The target is the putative acetyltransferase EpsM from Bacteroidota.

Target sequence: MRTSYVIYGAGGHATVVADLIKLQGGKVEAFFNDQLKDDKSALVRPYEEILHSESRLIIGIGNNVVREKIAGRVKHKFGTLIHPSAYVAEDVELGEGTVILANAVVQSKACIGKHVIINAGVCVDHDAVINDFVLVYPNAYIGGGSILEKGVLINPGAIILRNVVVKEGSEIPPLSVVK

Starting minibinder sequence: YFQPEPAEAAVLREFLAEHRRLRREHGPDAASSLSVMTRLFLEGVRERRRSGSPSTAPLRDALERFRRLAR

This is the structural model for those sequences.
């Protein structure tokens, strides 16, 4: 079975998403781009809710606020993606639109919300809670039982120790330790 | 940032178990989202700390409200 996707966005993250879809044997039908000035190809188009309406949509935009805005506008059903090299414990379910990238680890009993980006090499430890529209940059560690509220941004290599609550919209600096 | 106390963390695990149960029964878009669960839990923590009591009753009341939102 071959799942078809459309991607909202045409930048660097959208390319990573497209590559993951193709790696899994899926098909990318189109990219939607709000900033399209001229048609560059039939593949890159302004958003149209009826275009490829049976395809699953992934928002391939890293900015949390923009991703949330688009999620509220579009009418396509959302997909989820897990890179084949990632480990996601069998009891973990992902919210719609969430993407788990290469070599990430999501441990037992973690809860992952909608439109979350778990980047390459991230470890989300047991019982952690990652709310909607969170972006976790590569190689960060999210300690067991910790809560990342909506829209939190965790920069590369940051360490969130166990049982820490990070408040909505916070941006955690790269390589920092939050305890 | 802040850290939940051990008693609060124990109740959080009950919230998480309930959230997982509701998703299994009603699908990912059922009556409650992870953000709603999180908001109710944190409201319970704030109420408990405001009371000055070690009782987890405020968190358990919040958990019951979360259960009711799921129908």
């Amino acid at each position: 079975m071959r799942t078809s996707y459309v991607i909202y966005g045409a930048g660097g993250h959208a390319t990573v998403v497209a590559d993951l879809i193709k790696l899994q044997g899926g098909k990318v039908e189109a990219f939607f781009n709000d900033q399209l000035k001229d048609d560059k190809s039939a593949l890159v188009r302004p958003y149209e809710e009826i275009l490829h309406s049976e395809s699953r949509l992934i928002i391939g935009i890293g900015n949390n606020v923009v991703r949330e805005k688009i999620a509220g506008r579009v009418k396509h059903k959302f997909g989820t993606l897990i890179h084949p090299s990632a480990y996601v414990a069998e009891d973990v379910e992902l919210g719609e639109g969430t993407v788990i990238l290469a070599n990430a680890v999501v441990q037992s009993k973690a809860c992952i919300g909608k439109h979350v980006i778990i980047n390459a090499g991230v470890c989300v430890d047991h019982d952690a809670v990652i709310n909607d529209f969170v972006l976790v940059y590569p190689n960060a560690y999210i300690g067991g039982g910790s809560i990342l509220e909506k829209g939190v941004l965790i920069n590369p290599g940051a360490i969130i120790l166990r049982n820490v609550v990070v408040k909505e919209g916070s941006e955690i600096p790269p390589l920092s330790v939050v305890k | 940032y802040f850290q939940p106390e051990p008693a609060e963390a124990a109740v959080l695990r009950e919230f998480l178990a309930e959230h997982r149960r509701l998703r299994r029964e009603h699908g990912p878009d059922a009556a409650s989202s992870l953000s709603v669960m999180t908001r109710l839990f944190l409201e319970g923590v704030r109420e408990r700390r405001r009371s000055g009591s070690p009782s987890t009753a405020p968190l358990r009341d919040a958990l019951e409200r979360f259960r009711r939102l799921a129908r």

Every structure and binding outcome described here is a computational prediction, and none has been measured.

The first mutant, A62S, is about as likely to bind as the starting design, by the model. The starting design has no reliable placement on the target, and the new serine, in binder helix 3, finds no consistent partner there. The starting sequence remains the working design.

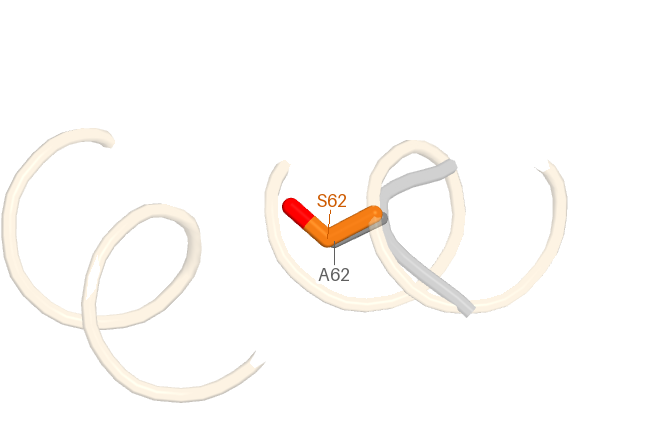
The A62S swap, with the old side chain in gray and the new one in orange; target residues, blue in close-ups, are too distant to appear here. The close-ups each come from a single predicted structure, whose polar contacts are dashed; only those that persist from model to model count as bonds in the text.

L16Y, in helix 1, is less likely to bind, by the model. Neither the leucine nor the tyrosine version settles into a dependable complex, so contacts cannot explain why the larger, aromatic side chain fares worse. The swap is dropped.

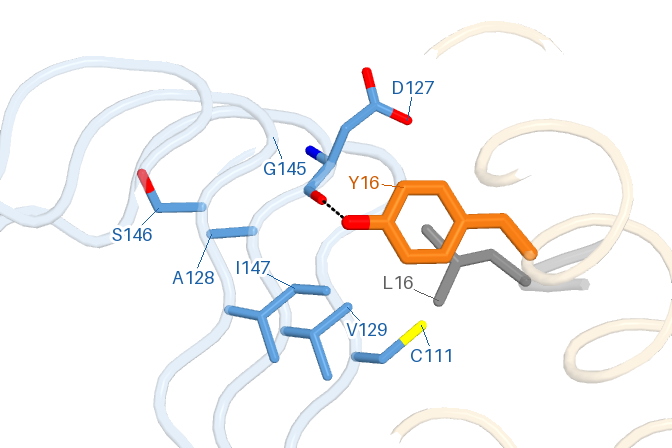
L16Y on the binder, with nearby target residues including C111, D127, V129 and I147.

With L69E, the predicted chance of binding is essentially unchanged. This swap trades a hydrophobic side chain in helix 3 for an acidic one, but the glutamate does not engage the target in any lasting way. L69 stays.

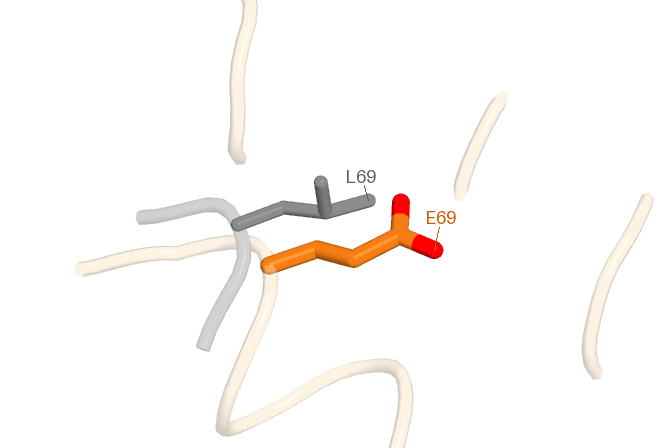
The binder's L69E swap, with no target residue near enough to be drawn.

L16M makes the design far more likely to bind, by the model. Where the leucine version has no defined binding mode, M16 lies against target C111, D127 and V129, all in strands. Methionine is hydrophobic like leucine, but unbranched and more flexible. It may adapt to this surface in a way that neither a forked leucine nor a rigid tyrosine ring can. This mutant becomes the working design.

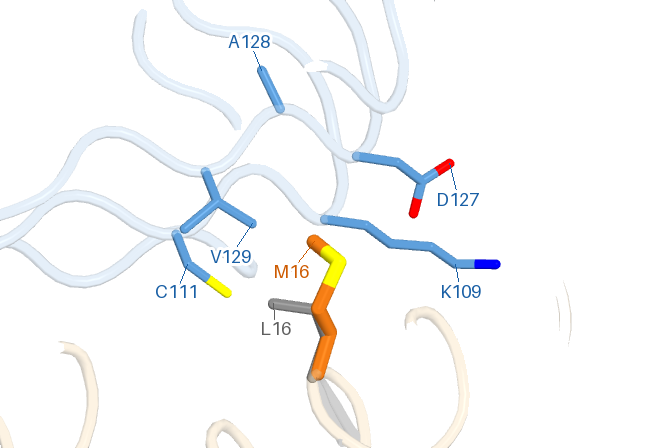
L16M on the binder, shown with target K109, C111, D127, A128 and V129.

Adding H19R in helix 1 leaves predicted affinity about where it was. The histidine rests against target C111, whereas the arginine only grazes C111 and E93. Elsewhere, binder Q3 loses its contact with target V164, and binder R20 loses a hydrogen bond to the backbone of target K109. These losses seem to cost little, but the arginine forms no firm interaction in return, and the swap is not adopted.

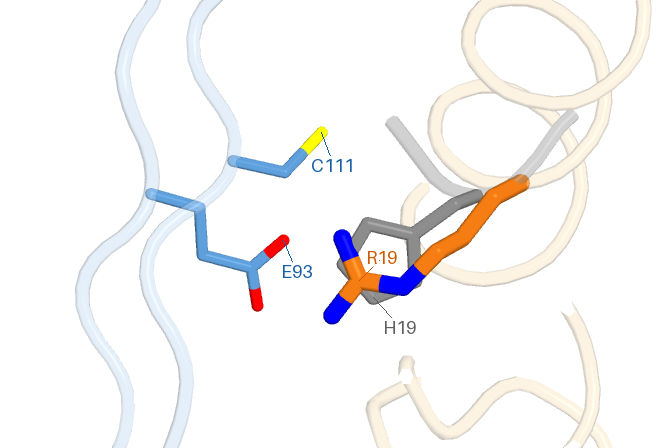
The binder's H19R swap beside target E93 and C111.

R20W is expected to reduce affinity sharply. In the working design, this helix 1 arginine lies along target K109 and donates a hydrogen bond to its backbone. With tryptophan, the binder can no longer be placed with confidence. A plausible reading is that the site suits a slender, flexible side chain with a polar tip and cannot accommodate a broad ring system. R20 is retained.

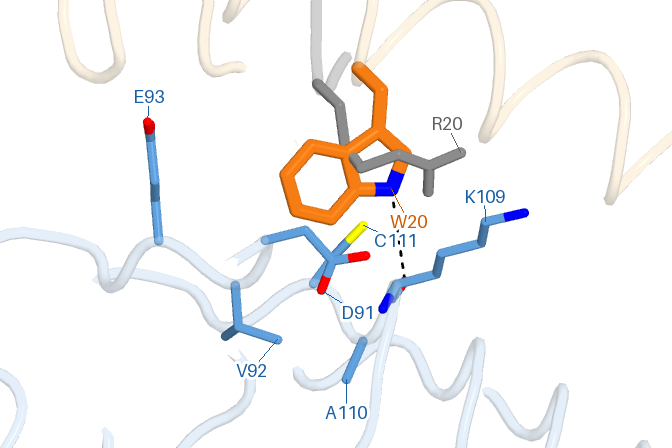
R20W on the binder, with target residues including D91, E93, K109 and C111.

One helical turn further on, R23Y is far less likely to bind, by the model. Binder R23 presses against target E93, forms a salt bridge with it, and hydrogen-bonds to the backbone of target L94. The tyrosine mutant has no well-defined position on the target. Tyrosine can donate a hydrogen bond but carries no positive charge, so the missing ion pair is a likely cause, perhaps along with the bulk of the ring. The swap is rejected.

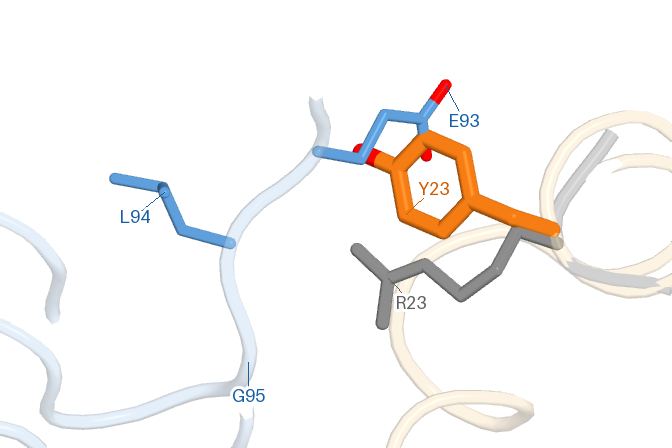
The R23Y mutant laid onto the working design's pose, near target E93, L94 and G95.

P54G has no appreciable effect on predicted affinity. The position lies in a binder loop, and neither proline nor glycine keeps up any contact with the target. The extra backbone freedom of glycine appears to matter little here, and the working design keeps P54.

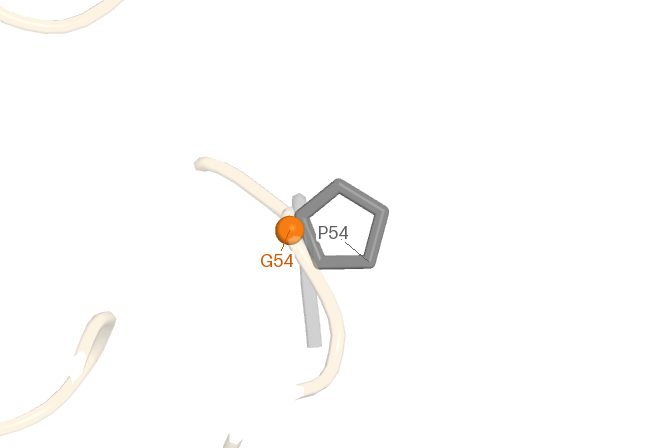
The binder's P54G swap, with no target residue within drawing range.

The double mutant Q3K+R23K is predicted to bind about as tightly as the working design. In the binder's N-terminal loop, K3 preserves the hydrogen bond that glutamine makes to the backbone of target R162 but gives up the contact with target V164. Binder Y1 takes up V164 and leaves target I172. K23 keeps the salt bridge to target E93, though without arginine's close packing or its bond to the L94 backbone. Set beside R23Y, this suggests that positive charge is the main requirement at position 23, although the lysine is not tested alone. Neither swap is carried forward.

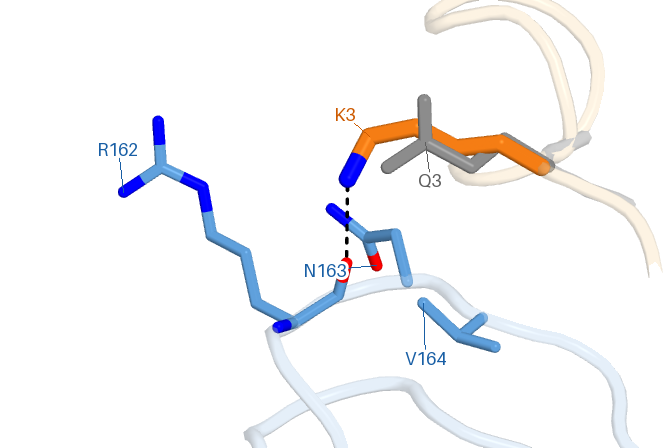
Q3K on the binder, next to target R162, N163 and V164.

For P4L+S35V, predicted affinity is much higher. Binder L4 retains proline's contact with target V165 and adds a main-chain hydrogen bond with the backbone of target N163. Proline lacks an amide hydrogen and restricts the chain, so replacing it may let the loop pair more fully with the target. In helix 2, S35 only skims target N131 and D132, while V35 sits against D132 and makes a hydrogen bond from its backbone to N131.

Other contacts shift too: binder Q3 moves its packing from target V164 to N163, and binder L12 now meets target V129. Because the swaps arrive together, the gain cannot be assigned to either one. Both join M16 in the working design.

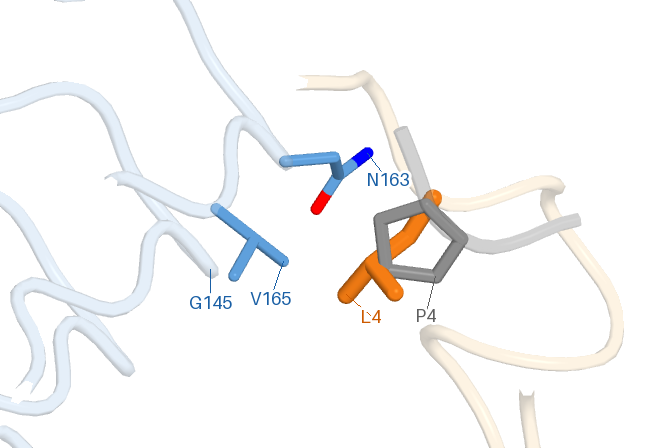
P4L on the binder, with target G145, N163 and V165.

E64A is expected to neither enhance nor reduce affinity. Glutamate and alanine alike stay out of regular contact with the target, in keeping with the other swaps in helix 3. The working design is unchanged.

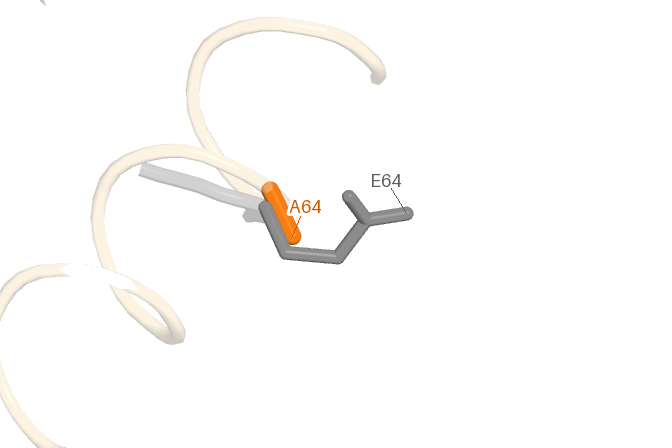
The binder's E64A swap, with no target residue close enough to show.

H19R, now made on the design carrying L4 and V35, is predicted to bind more tightly. Here the histidine only brushes target C111, and the arginine forms a salt bridge with target E93, alongside binder R23. A close approach of two negative charges, binder D29 and target E96, also disappears. These changes appear to outweigh the loss of binder M16's contact with target C111 and of binder R20's hydrogen bond to target K109.

The same swap was neutral when it made no salt bridge, which suggests that its value depends on how the rest of the binder sits. R19 enters the working design.

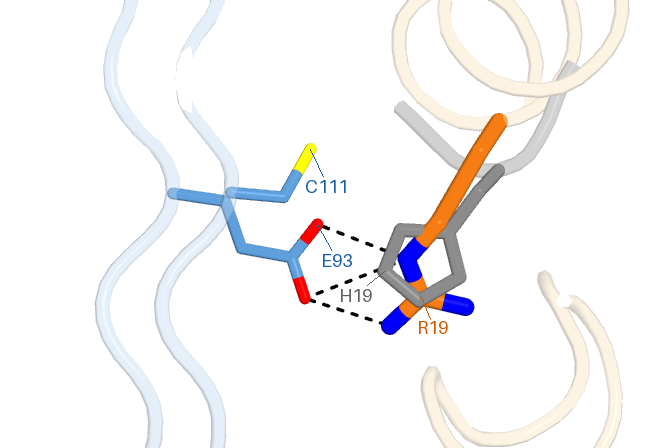
H19R on the binder, shown with target E93 and C111.

Repeating R23Y on this background again leaves the design far less likely to bind, by the model. The packing and salt bridge between binder R23 and target E93 are removed, and no trustworthy complex emerges. The neighboring R19 apparently cannot make up for a tyrosine at this position, so R23 stays.

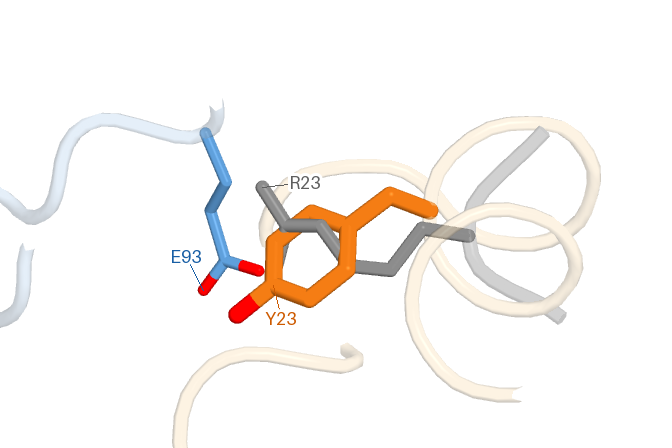
The R23Y mutant superimposed on the working design's pose, beside target E93.

Predicted affinity is much lower for L4T+R39D. Binder T4 keeps the main-chain pairing with target N163 and adds another hydrogen bond to that backbone, but loses leucine's packing against N163 and V165. In helix 2, R39 forms a salt bridge with target E168 despite lying near the positive target K150. Aspartate might seem a natural partner for that lysine, yet D39 holds on to nothing.

Further away, binder M16 regains target C111, but binder R19 loses its salt bridge, and R20 and R23 no longer lie against target K109 and E93, respectively. Either swap, or both, could be responsible, and neither is kept.

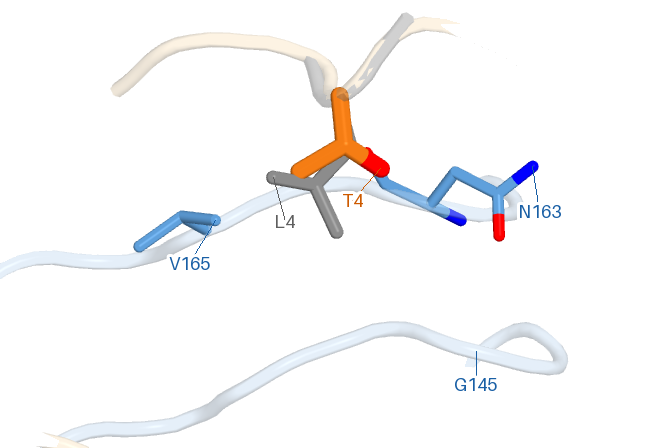
L4T on the binder, with target G145, N163 and V165.

L4F+L34I is far less likely to bind, by the model. In the working design, L4 fits against target N163 and V165, while L34 in helix 2 nestles among target C111, I112, V129 and N131. Although both replacements are hydrophobic, the mutant has no convincing placement. Shape may be the problem, since phenylalanine is bulkier than leucine and isoleucine branches closer to the backbone, but their effects cannot be separated. Both leucines remain.

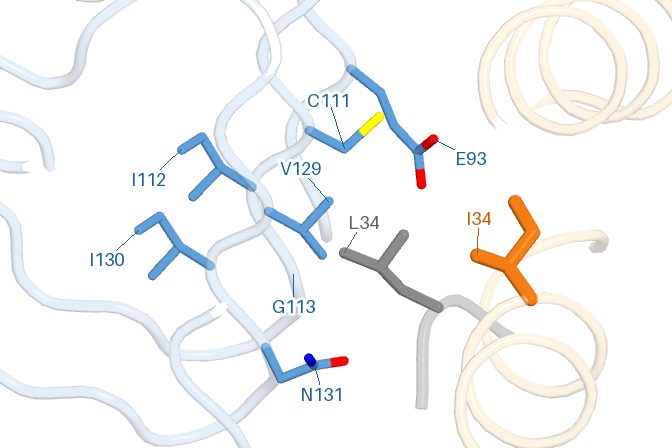
L34I, with the mutant laid onto the working design's pose, among target residues including C111, I112, V129 and N131.

The best design overall is P4L+L16M+H19R+S35V. By the model, it is far more likely to bind than the starting design, and its interface is predicted with confidence.

Final sequence: YFQLEPAEAAVLREFMAERRRLRREHGPDAASSLVVMTRLFLEGVRERRRSGSPSTAPLRDALERFRRLAR

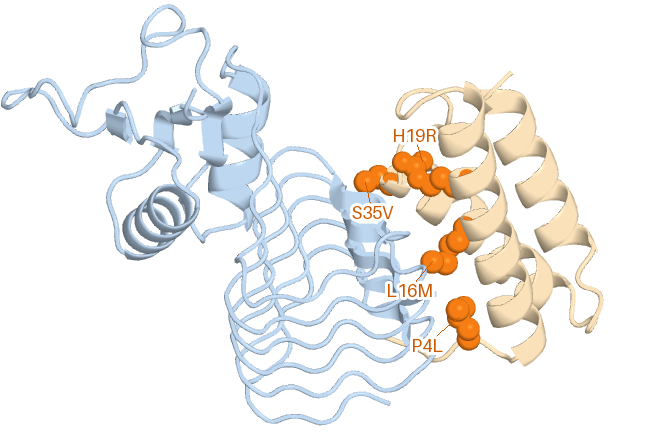
The whole final complex, with the target in pale blue, the binder in pale orange and the side chains that differ from the start as orange spheres.

Against EpsM, the predictions favor a binder that covers the strand surface around target C111, V129 and I147 with hydrophobic side chains, here L12, M16, L34, M37 and F41. At binder position 16, flexible methionine is preferred to leucine or tyrosine. Beside this patch, they favor positive charge facing target E93: arginine at 23, where lysine may also serve, and arginine at 19 when it can form the salt bridge. Binder R20 lies against target K109, and tryptophan at 20 and tyrosine at 23 are both best avoided.

The predictions also favor an N-terminal loop whose backbone pairs with target V165 and N163 through binder F2 and L4. Leucine at 4 is favored together with valine at 35, which meets target N131 and D132. Helix 2 further supplies a hydrogen bond from T38 to target N131 and a salt bridge from R39 to target E168. The combinations L4T+R39D and L4F+L34I are strongly disfavored, so keeping L4, L34 and R39 is the cautious choice. The swaps tried away from the interface, at binder position 54 and in helix 3, bring no predicted benefit.